Client: My target is a sarcosine oxidase subunit gamma family protein from Hyphomicrobiales: MADIALAERRQKQGGRKAAAGNVTLTAASPASRLALRAPEPSLGPLSRALGMTLPTTAKTSATSANRRRHSLWLGPDEWLVIDENGADLVAECATSNSLCSAVDVSHRNVAILVDGVGAAACINAGCPQDLSLETFPAGGCSRTVLGKIEVVLFRTAETAFRVEVWRSFSDYAWDFLEDAARDS

My starting minibinder has 69 residues: GREYGEKFRRKLGNPRLEELLEQLEDVHDKSSNPATASEEVFYRERSLEEQWIAAVEADPDFDRRFRER

Here is the predicted structure of the unmutated complex.
């Protein structure tokens, strides 16, 4: 058996790591996060204030030029914005002077990075969504379920996903994915 | 295919969850396809996800079945 299932090596920046099967799980580094709701007239000003486009095509995302900020479409008037540099996203939205609901959820959410050739199969052990590249390409995102919890799933590359989850469910999500990785 | 659904289904053992799984698979396919995506499909997707979570919370054997190999 290929031995990427060795015990985690350790650390890193951001924290916990585990490997099993064809999958590596990593607790993502801290990030700022914005739960954003906005009507259509606000999208232009908000996109300018955030320095990136708020996508309007279902289940798609946009990424900033430095690749450290992502906006994920979660519904007709809803986005999750993630900034890996920790910017004050609420303050940025305020500069748009536009109608919106901008809530800082940086501390409510954590993220698990799921990487490797088995990543889609691992997540599919608890997520009832076709994660083939044809249906869920890199840049694709979805508010969906993983086992008994709601998650936001974001495919960051061909074999890489970011799984956003409420902090109170982080142990469940980690244990579920680790168990699924051993089976994949 | 149905590969991801079969893996998931093999661990459910709960007719109510199996019914919800079929509905979730259908709505996710529609919401992921620009030709069928819509506000109505989106809200149905959210409703089914809430029903799924509630049904799993009501199933005392869900986690046990997932741990069995």
């Amino acid at each position: 058996m290929a031995d990427i299932a060795l015990a985690e090596r350790r650390q890193k920046q951001g924290g916990r790591k585990a490997a099993a099967g064809n999958v590596t799980l990593t607790a993502a580094s801290p990030a700022s996060r914005l739960a954003l709701r906005a009507p259509e007239p606000s999208l232009g000003p908000l996109s300018r204030a955030l320095g990136m486009t708020l996508p309007t095509t279902a289940k798609t995302s946009a990424t900033s030029a430095n690749r450290r900020r992502h906006s994920l479409w979660l519904g007709p008037d809803e986005w999750l914005v993630i900034d890996e540099n920790g910017a004050d996203l609420v303050a940025e939205c305020a500069t748009s002077n536009s109608l919106c609901s901008a809530v800082d959820v940086s501390h409510r959410n954590v993220a698990i990075l799921v990487d490797g050739v088995g990543a889609a199969a691992c997540i599919n052990a608890g997520c009832p969504q076709d994660l083939s590249l044809e249906t869920f390409p890199a840049g694709g995102c979805s508010r969906t379920v993983l086992g008994k919890i709601e998650v936001v799933l974001f495919r960051t590359a061909e074999t890489a996903f970011r799984v956003e989850v409420w902090r109170s469910f982080s142990d469940y999500a980690w244990d579920f994915l680790e168990d699924a990785a051993r089976d994949s | 295919g149905r590969e991801y659904g079969e893996k998931f289904r093999r661990k459910l053992g709960n007719p109510r969850l199996e019914e919800l799984l079929e509905q979730l698979e259908d709505v996710h396919d529609k919401s992921s396809n620009p030709a069928t995506a819509s506000e109505e499909v989106f809200y149905r997707e959210r409703s089914l996800e809430e029903q799924w979570i509630a049904a799993v919370e009501a199933d005392p054997d869900f986690d046990r079945r997932f741990r069995e190999r």

Where does it sit?

Consultant: It covers the target's loop around P128, the stretch from R143 to E150, and helical residues F176 and D183, and also reaches target K59, W73 and P76. Both the complexes and the binding outcomes are computed, not measured.

Client: I only have budget for variants that improve binding. Does R69->N qualify?

Consultant: It doesn't; predicted binding is flat. The binder's last residue gives up a salt bridge with target D183, which asparagine only grazes. That bridge appears dispensable, and the start remains the running best.

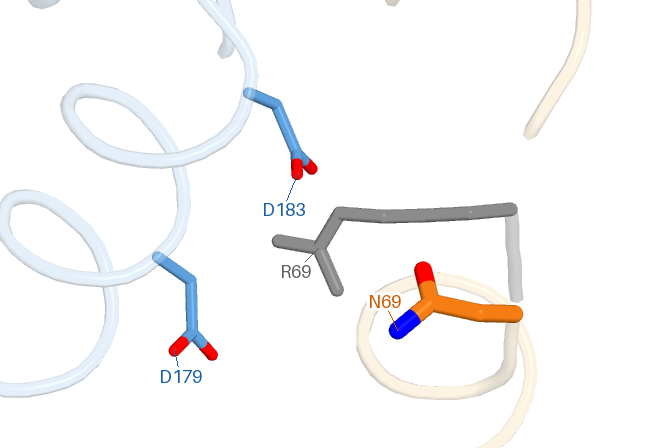
R69->N near target D179 and D183, with the old side chain gray, the new one orange and target residues blue. In every panel, a dashed line is a polar contact in that particular model; some don't hold up in repeat predictions, and the text doesn't count them.

Client: What happens to binding in the F66->M variant?

Consultant: It likely goes up, making this the running best. Either side chain rests against target F176 from binder helix 4, but flexible methionine may fit more comfortably. Binder D63 also gains a hydrogen bond to target Y172.

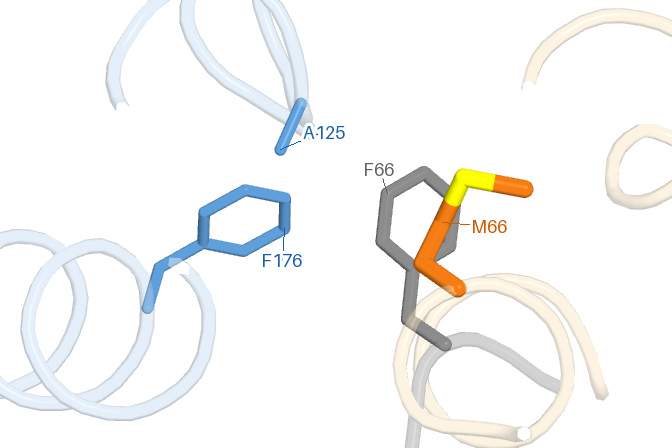
F66->M beside target A125 and F176.

Client: Is the E45->F variant an upgrade or a downgrade?

Consultant: A large predicted downgrade. The glutamate in binder helix 3 forms a salt bridge with target K59, whereas phenylalanine leans on target R143. That packing seems a poor substitute for the charge pair.

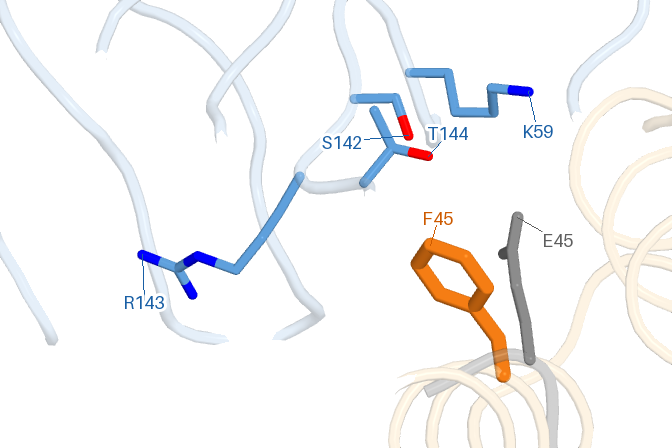
E45->F with target K59, R143 and T144.

Client: Would you expect F42->L to loosen this binder's hold?

Consultant: No, the modelled hold is about the same, so F42 stays. From helix 3, its ring covers target W73 through P76, while leucine meets target A58 and W73. A smaller hydrophobic group apparently suffices.

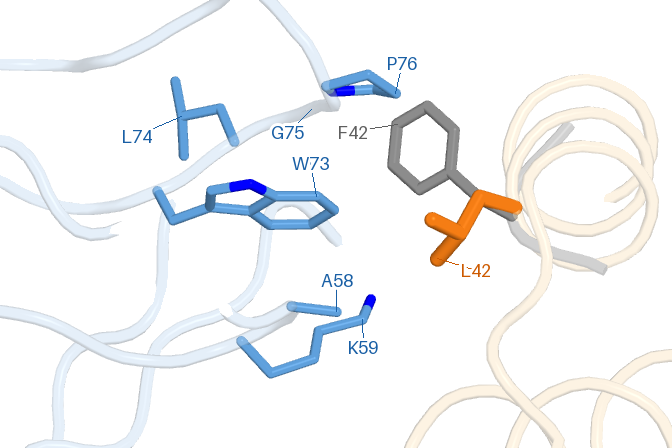
F42->L among target A58, W73, L74 and P76.

Client: True or false: the E49->I variant would outperform the running best.

Consultant: True, it is predicted to, and it is carried forward alongside M66. Glutamate in helix 3 hydrogen-bonds to target T144 and touches V145. Isoleucine nestles against target R143, T144, V145 and E150, while binder H28 gains a hydrogen bond to that threonine. Broader nonpolar packing probably helps, as may removing an acid near target E150.

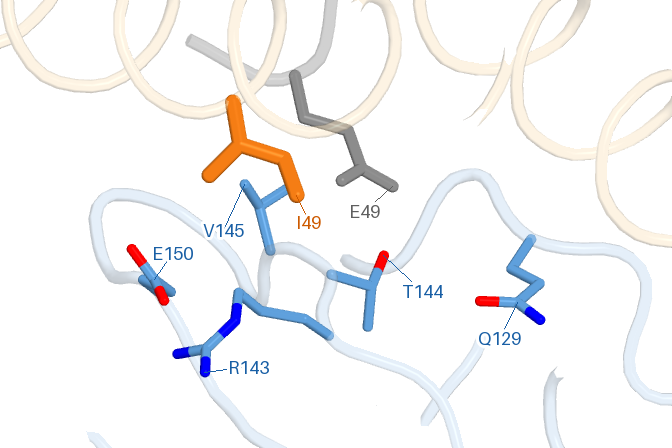
E49->I against target R143, T144, V145 and E150.

Client: True or false: L24->F would cost the binder some of its binding.

Consultant: True, predicted binding falls. Both side chains reach target P128 from helix 2, but with phenylalanine, binder E25 and H28 come off that proline, and H28 loses its hydrogen bond to target T144. The larger ring may crowd its neighbours away.

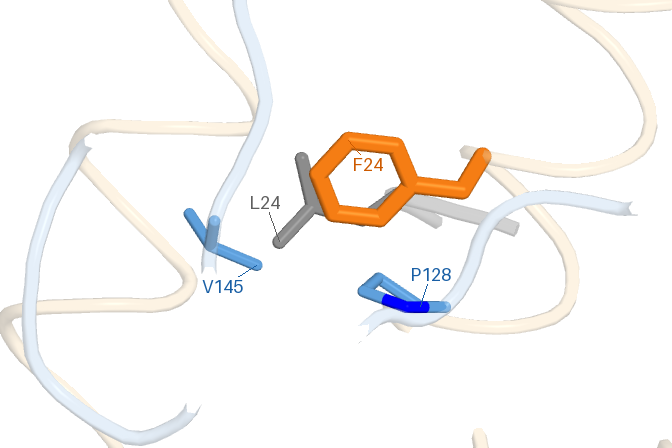
L24->F near target P128 and V145.

Client: Does S31->Y earn a place in a budget reserved for better binders?

Consultant: It doesn't; computed binding goes down. Serine in helix 2 hydrogen-bonds to target K59, whereas tyrosine merely lies against it. The binder also shifts, and its H28 loses the bond to target T144, suggesting that the bulk is hard to accommodate.

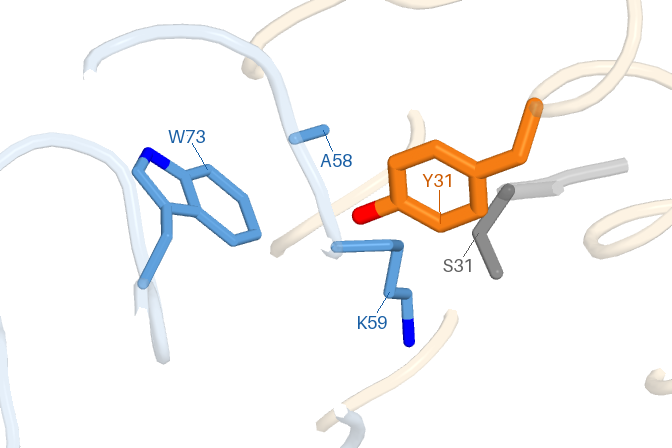
S31->Y with target A58, K59 and W73.

Client: What happens to binding with G5->S?

Consultant: It is expected to rise, so S5 joins I49 and M66 in the running best. In the binder's opening loop, glycine only brushes target N124 and A125, and serine only N124, so direct contacts explain little. Binder F8 regains contact with target A125; perhaps serine steadies the loop.

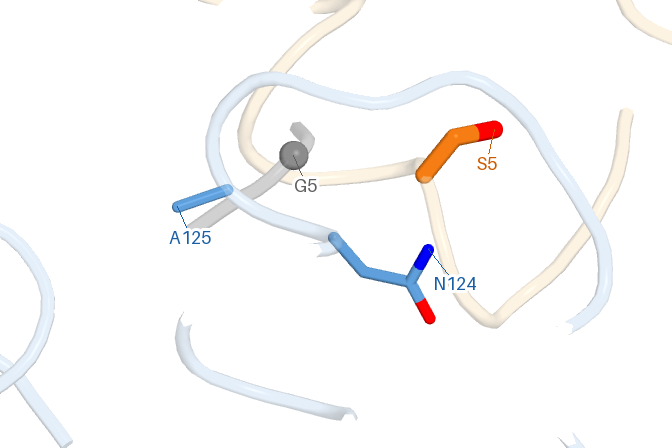
G5->S beside target N124 and A125.

Client: For binding, is Y4->F an upgrade or a downgrade?

Consultant: A downgrade, by prediction. Tyrosine in that same loop lies along target N124, P128, Q129 and D130, but phenylalanine ends up at target A121 and S184. The hydroxyl may help keep the ring on its partly polar patch.

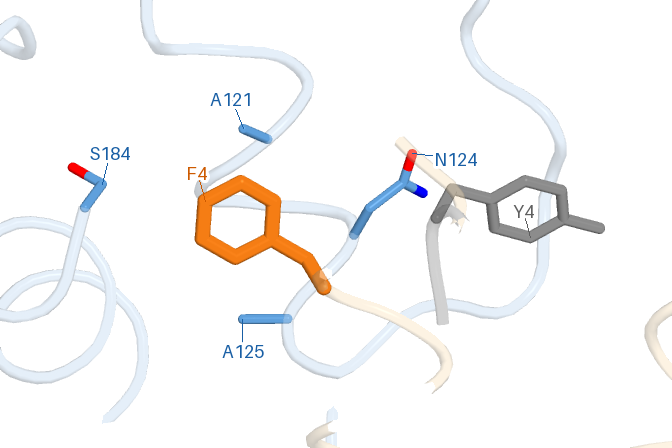
Y4->F near target A121, N124 and S184, with the old binder laid onto the new pose.

Client: Would you expect R46->G to loosen the hold?

Consultant: No, the predicted hold hardly changes, and R46 is kept. This helix 3 arginine pairs with target E78 but also sits near the target's positive R37 and R143. Glycine makes no lasting contact, so losing attraction and repulsion together may roughly cancel.

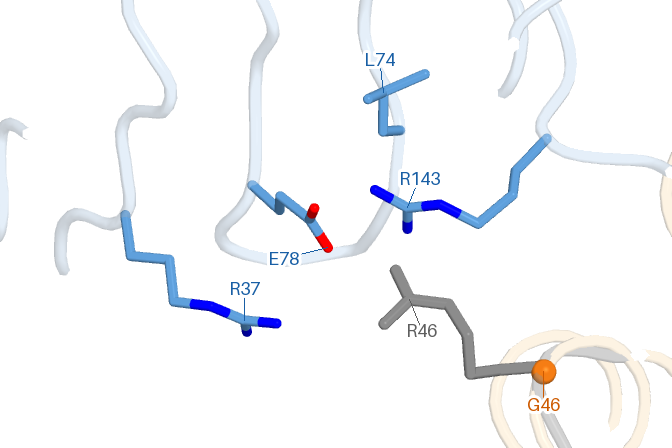
R46->G with target R37, E78 and R143.

Client: True or false: L21->A would beat the running best.

Consultant: False, it is predicted to fall far behind. Leucine in helix 2 presses on target P128, which alanine scarcely reaches, and binder Y4 loses that proline too. Covering its nonpolar ring seems to require the longer side chain.

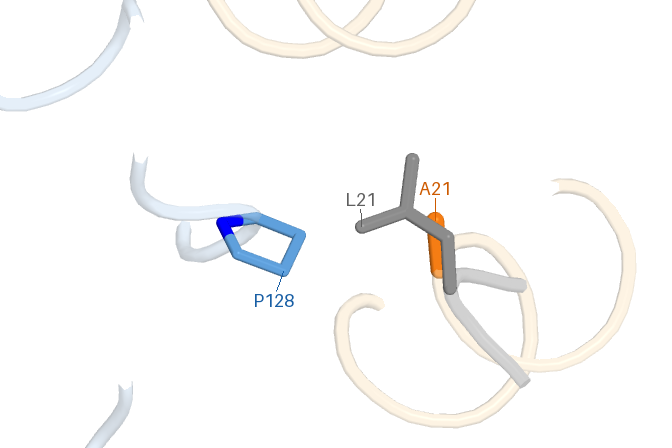
L21->A beside target P128.

Client: True or false: K11->Y would sacrifice some binding.

Consultant: True, modelled binding is lost in part. Lysine in helix 1 forms a salt bridge with target D183, while tyrosine finds no stable partner. Binder Y4 also leaves target N124, Q129 and D130, so the bridge may help position this whole end.

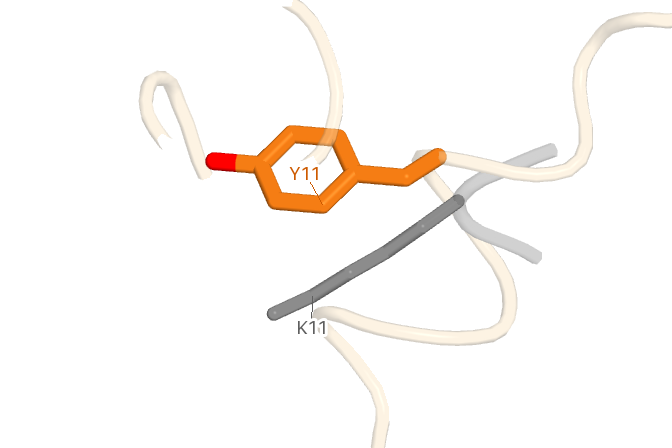
K11->Y with the old binder laid onto the new pose and no target residue close enough to draw.

Client: My budget still covers only gains in binding. Does F62->Q qualify?

Consultant: It doesn't; expected binding drops. The ring in helix 4 sits against target G147 and K148, and polar glutamine keeps no steady contact. Losing that packing is a plausible cause, though binder Y4 again sheds contacts as well.

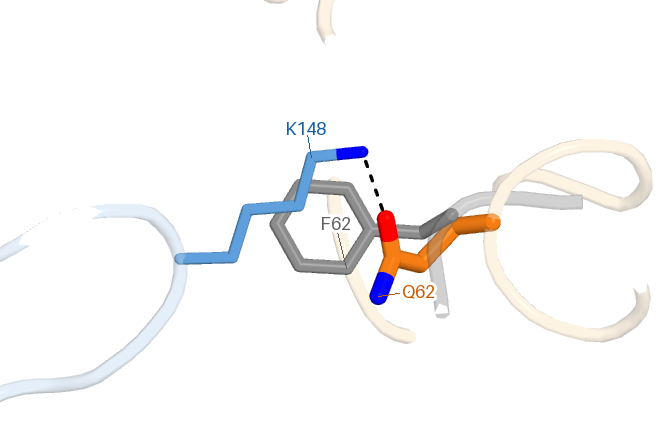
F62->Q near target K148, with the old binder overlaid on the new pose.

Client: What happens to binding in the V56->Y variant?

Consultant: It is predicted to drop sharply. Both side chains meet target K148 from helix 3, so the contacts don't explain it. Tyrosine may simply be too large here.

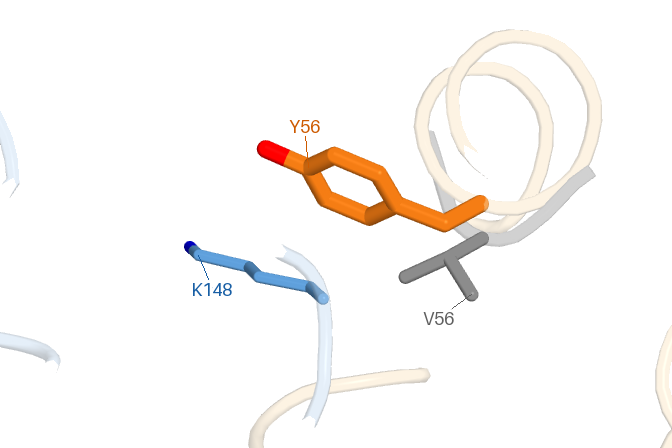
V56->Y beside target K148.

Client: Upgrade or downgrade for I49->K?

Consultant: A major downgrade in the predictions. Lysine hydrogen-bonds to target Q129, S142 and the R143 backbone, but of isoleucine's packing partners it keeps only T144. It also brings positive charge near target K59. The new bonds probably cannot repay the repulsion and lost packing.

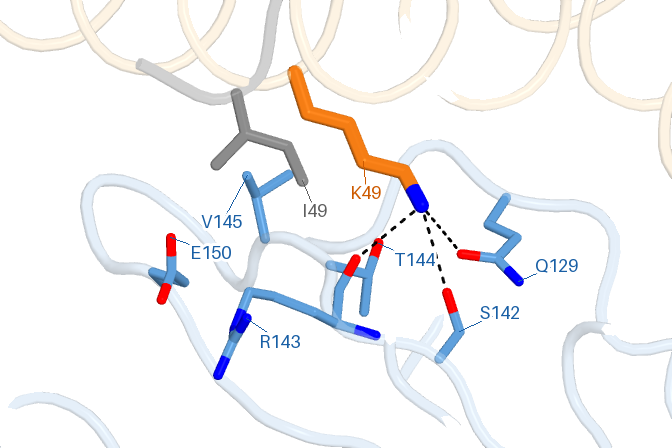
I49->K among target Q129, S142, R143, T144 and V145.

Client: Would you expect E45->Y to weaken the binder's grip?

Consultant: Yes, the computed grip loosens greatly. Tyrosine hydrogen-bonds to the backbone of target R143, but the salt bridge to target K59 is gone, along with several contacts of binder Y4. Both aromatics fare badly here, which suggests a need for the negative charge, a slimmer side chain, or both.

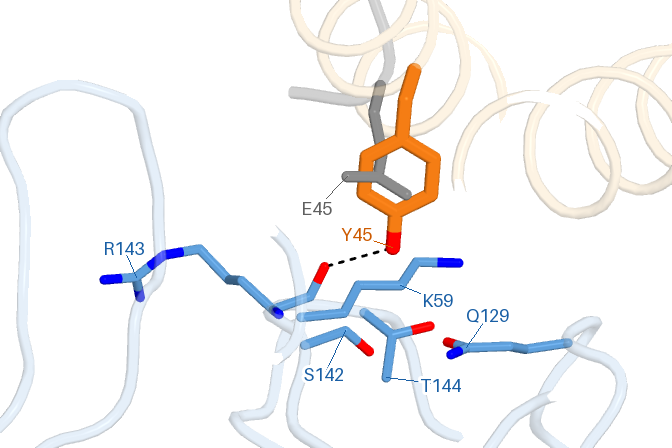
E45->Y with target K59, Q129 and R143.

Client: True or false: the R67->M variant would outperform the running best.

Consultant: False, the prediction is roughly a tie, so R67 stays. Arginine in helix 4 only skims target D179, while methionine settles against target F176 and D179. The added contact brings no evident benefit.

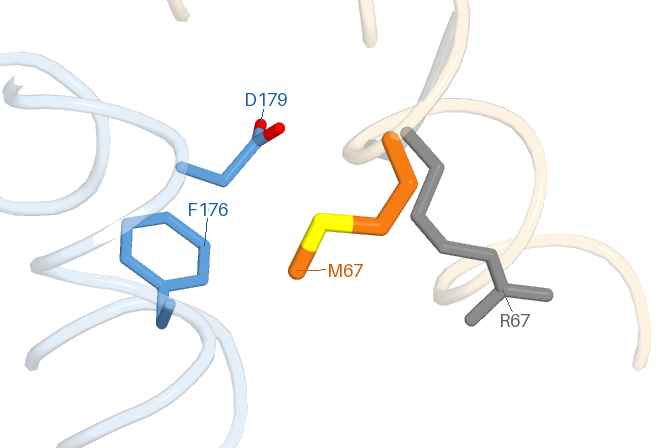
R67->M beside target F176 and D179.

Client: Which design is best overall?

Consultant: The one combining G5->S, E49->I and F66->M. It is predicted to bind far better than the start, with a confidently modelled interface. Its sequence is: GREYSEKFRRKLGNPRLEELLEQLEDVHDKSSNPATASEEVFYRERSLIEQWIAAVEADPDFDRRMRER

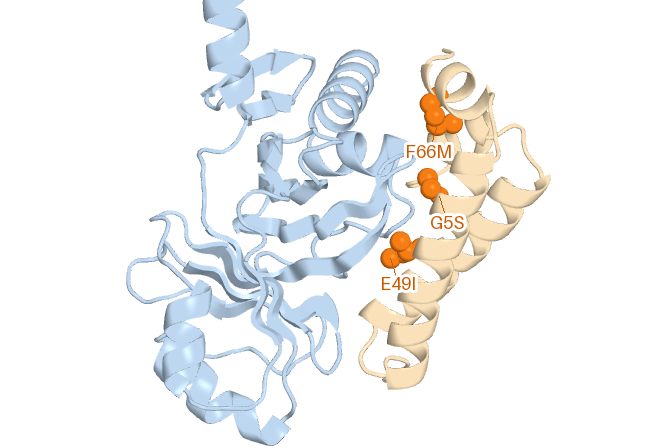
The whole final complex, with the target pale blue, the binder pale orange and side chains that differ from the start as orange spheres.

Client: So what does this target want from a binder?

Consultant: The predictions favor well-sized nonpolar side chains: binder L21 and L24 on target P128, binder I49 against target T144 and V145, binder V56 and F62 by target K148, and binder M66 on target F176. Around these, they favor polar partners, with binder E45 and S31 meeting target K59 and binder K11 meeting target D183. In the binder's opening loop, they prefer tyrosine at 4 and serine at 5.

Binder positions 42, 46, 67 and 69 each tolerate the replacement considered. Elsewhere on the binder, the predictions argue against aromatics at 11, 24, 31, 45 and 56, shortening L21, making position 62 polar, or placing either charge at 49.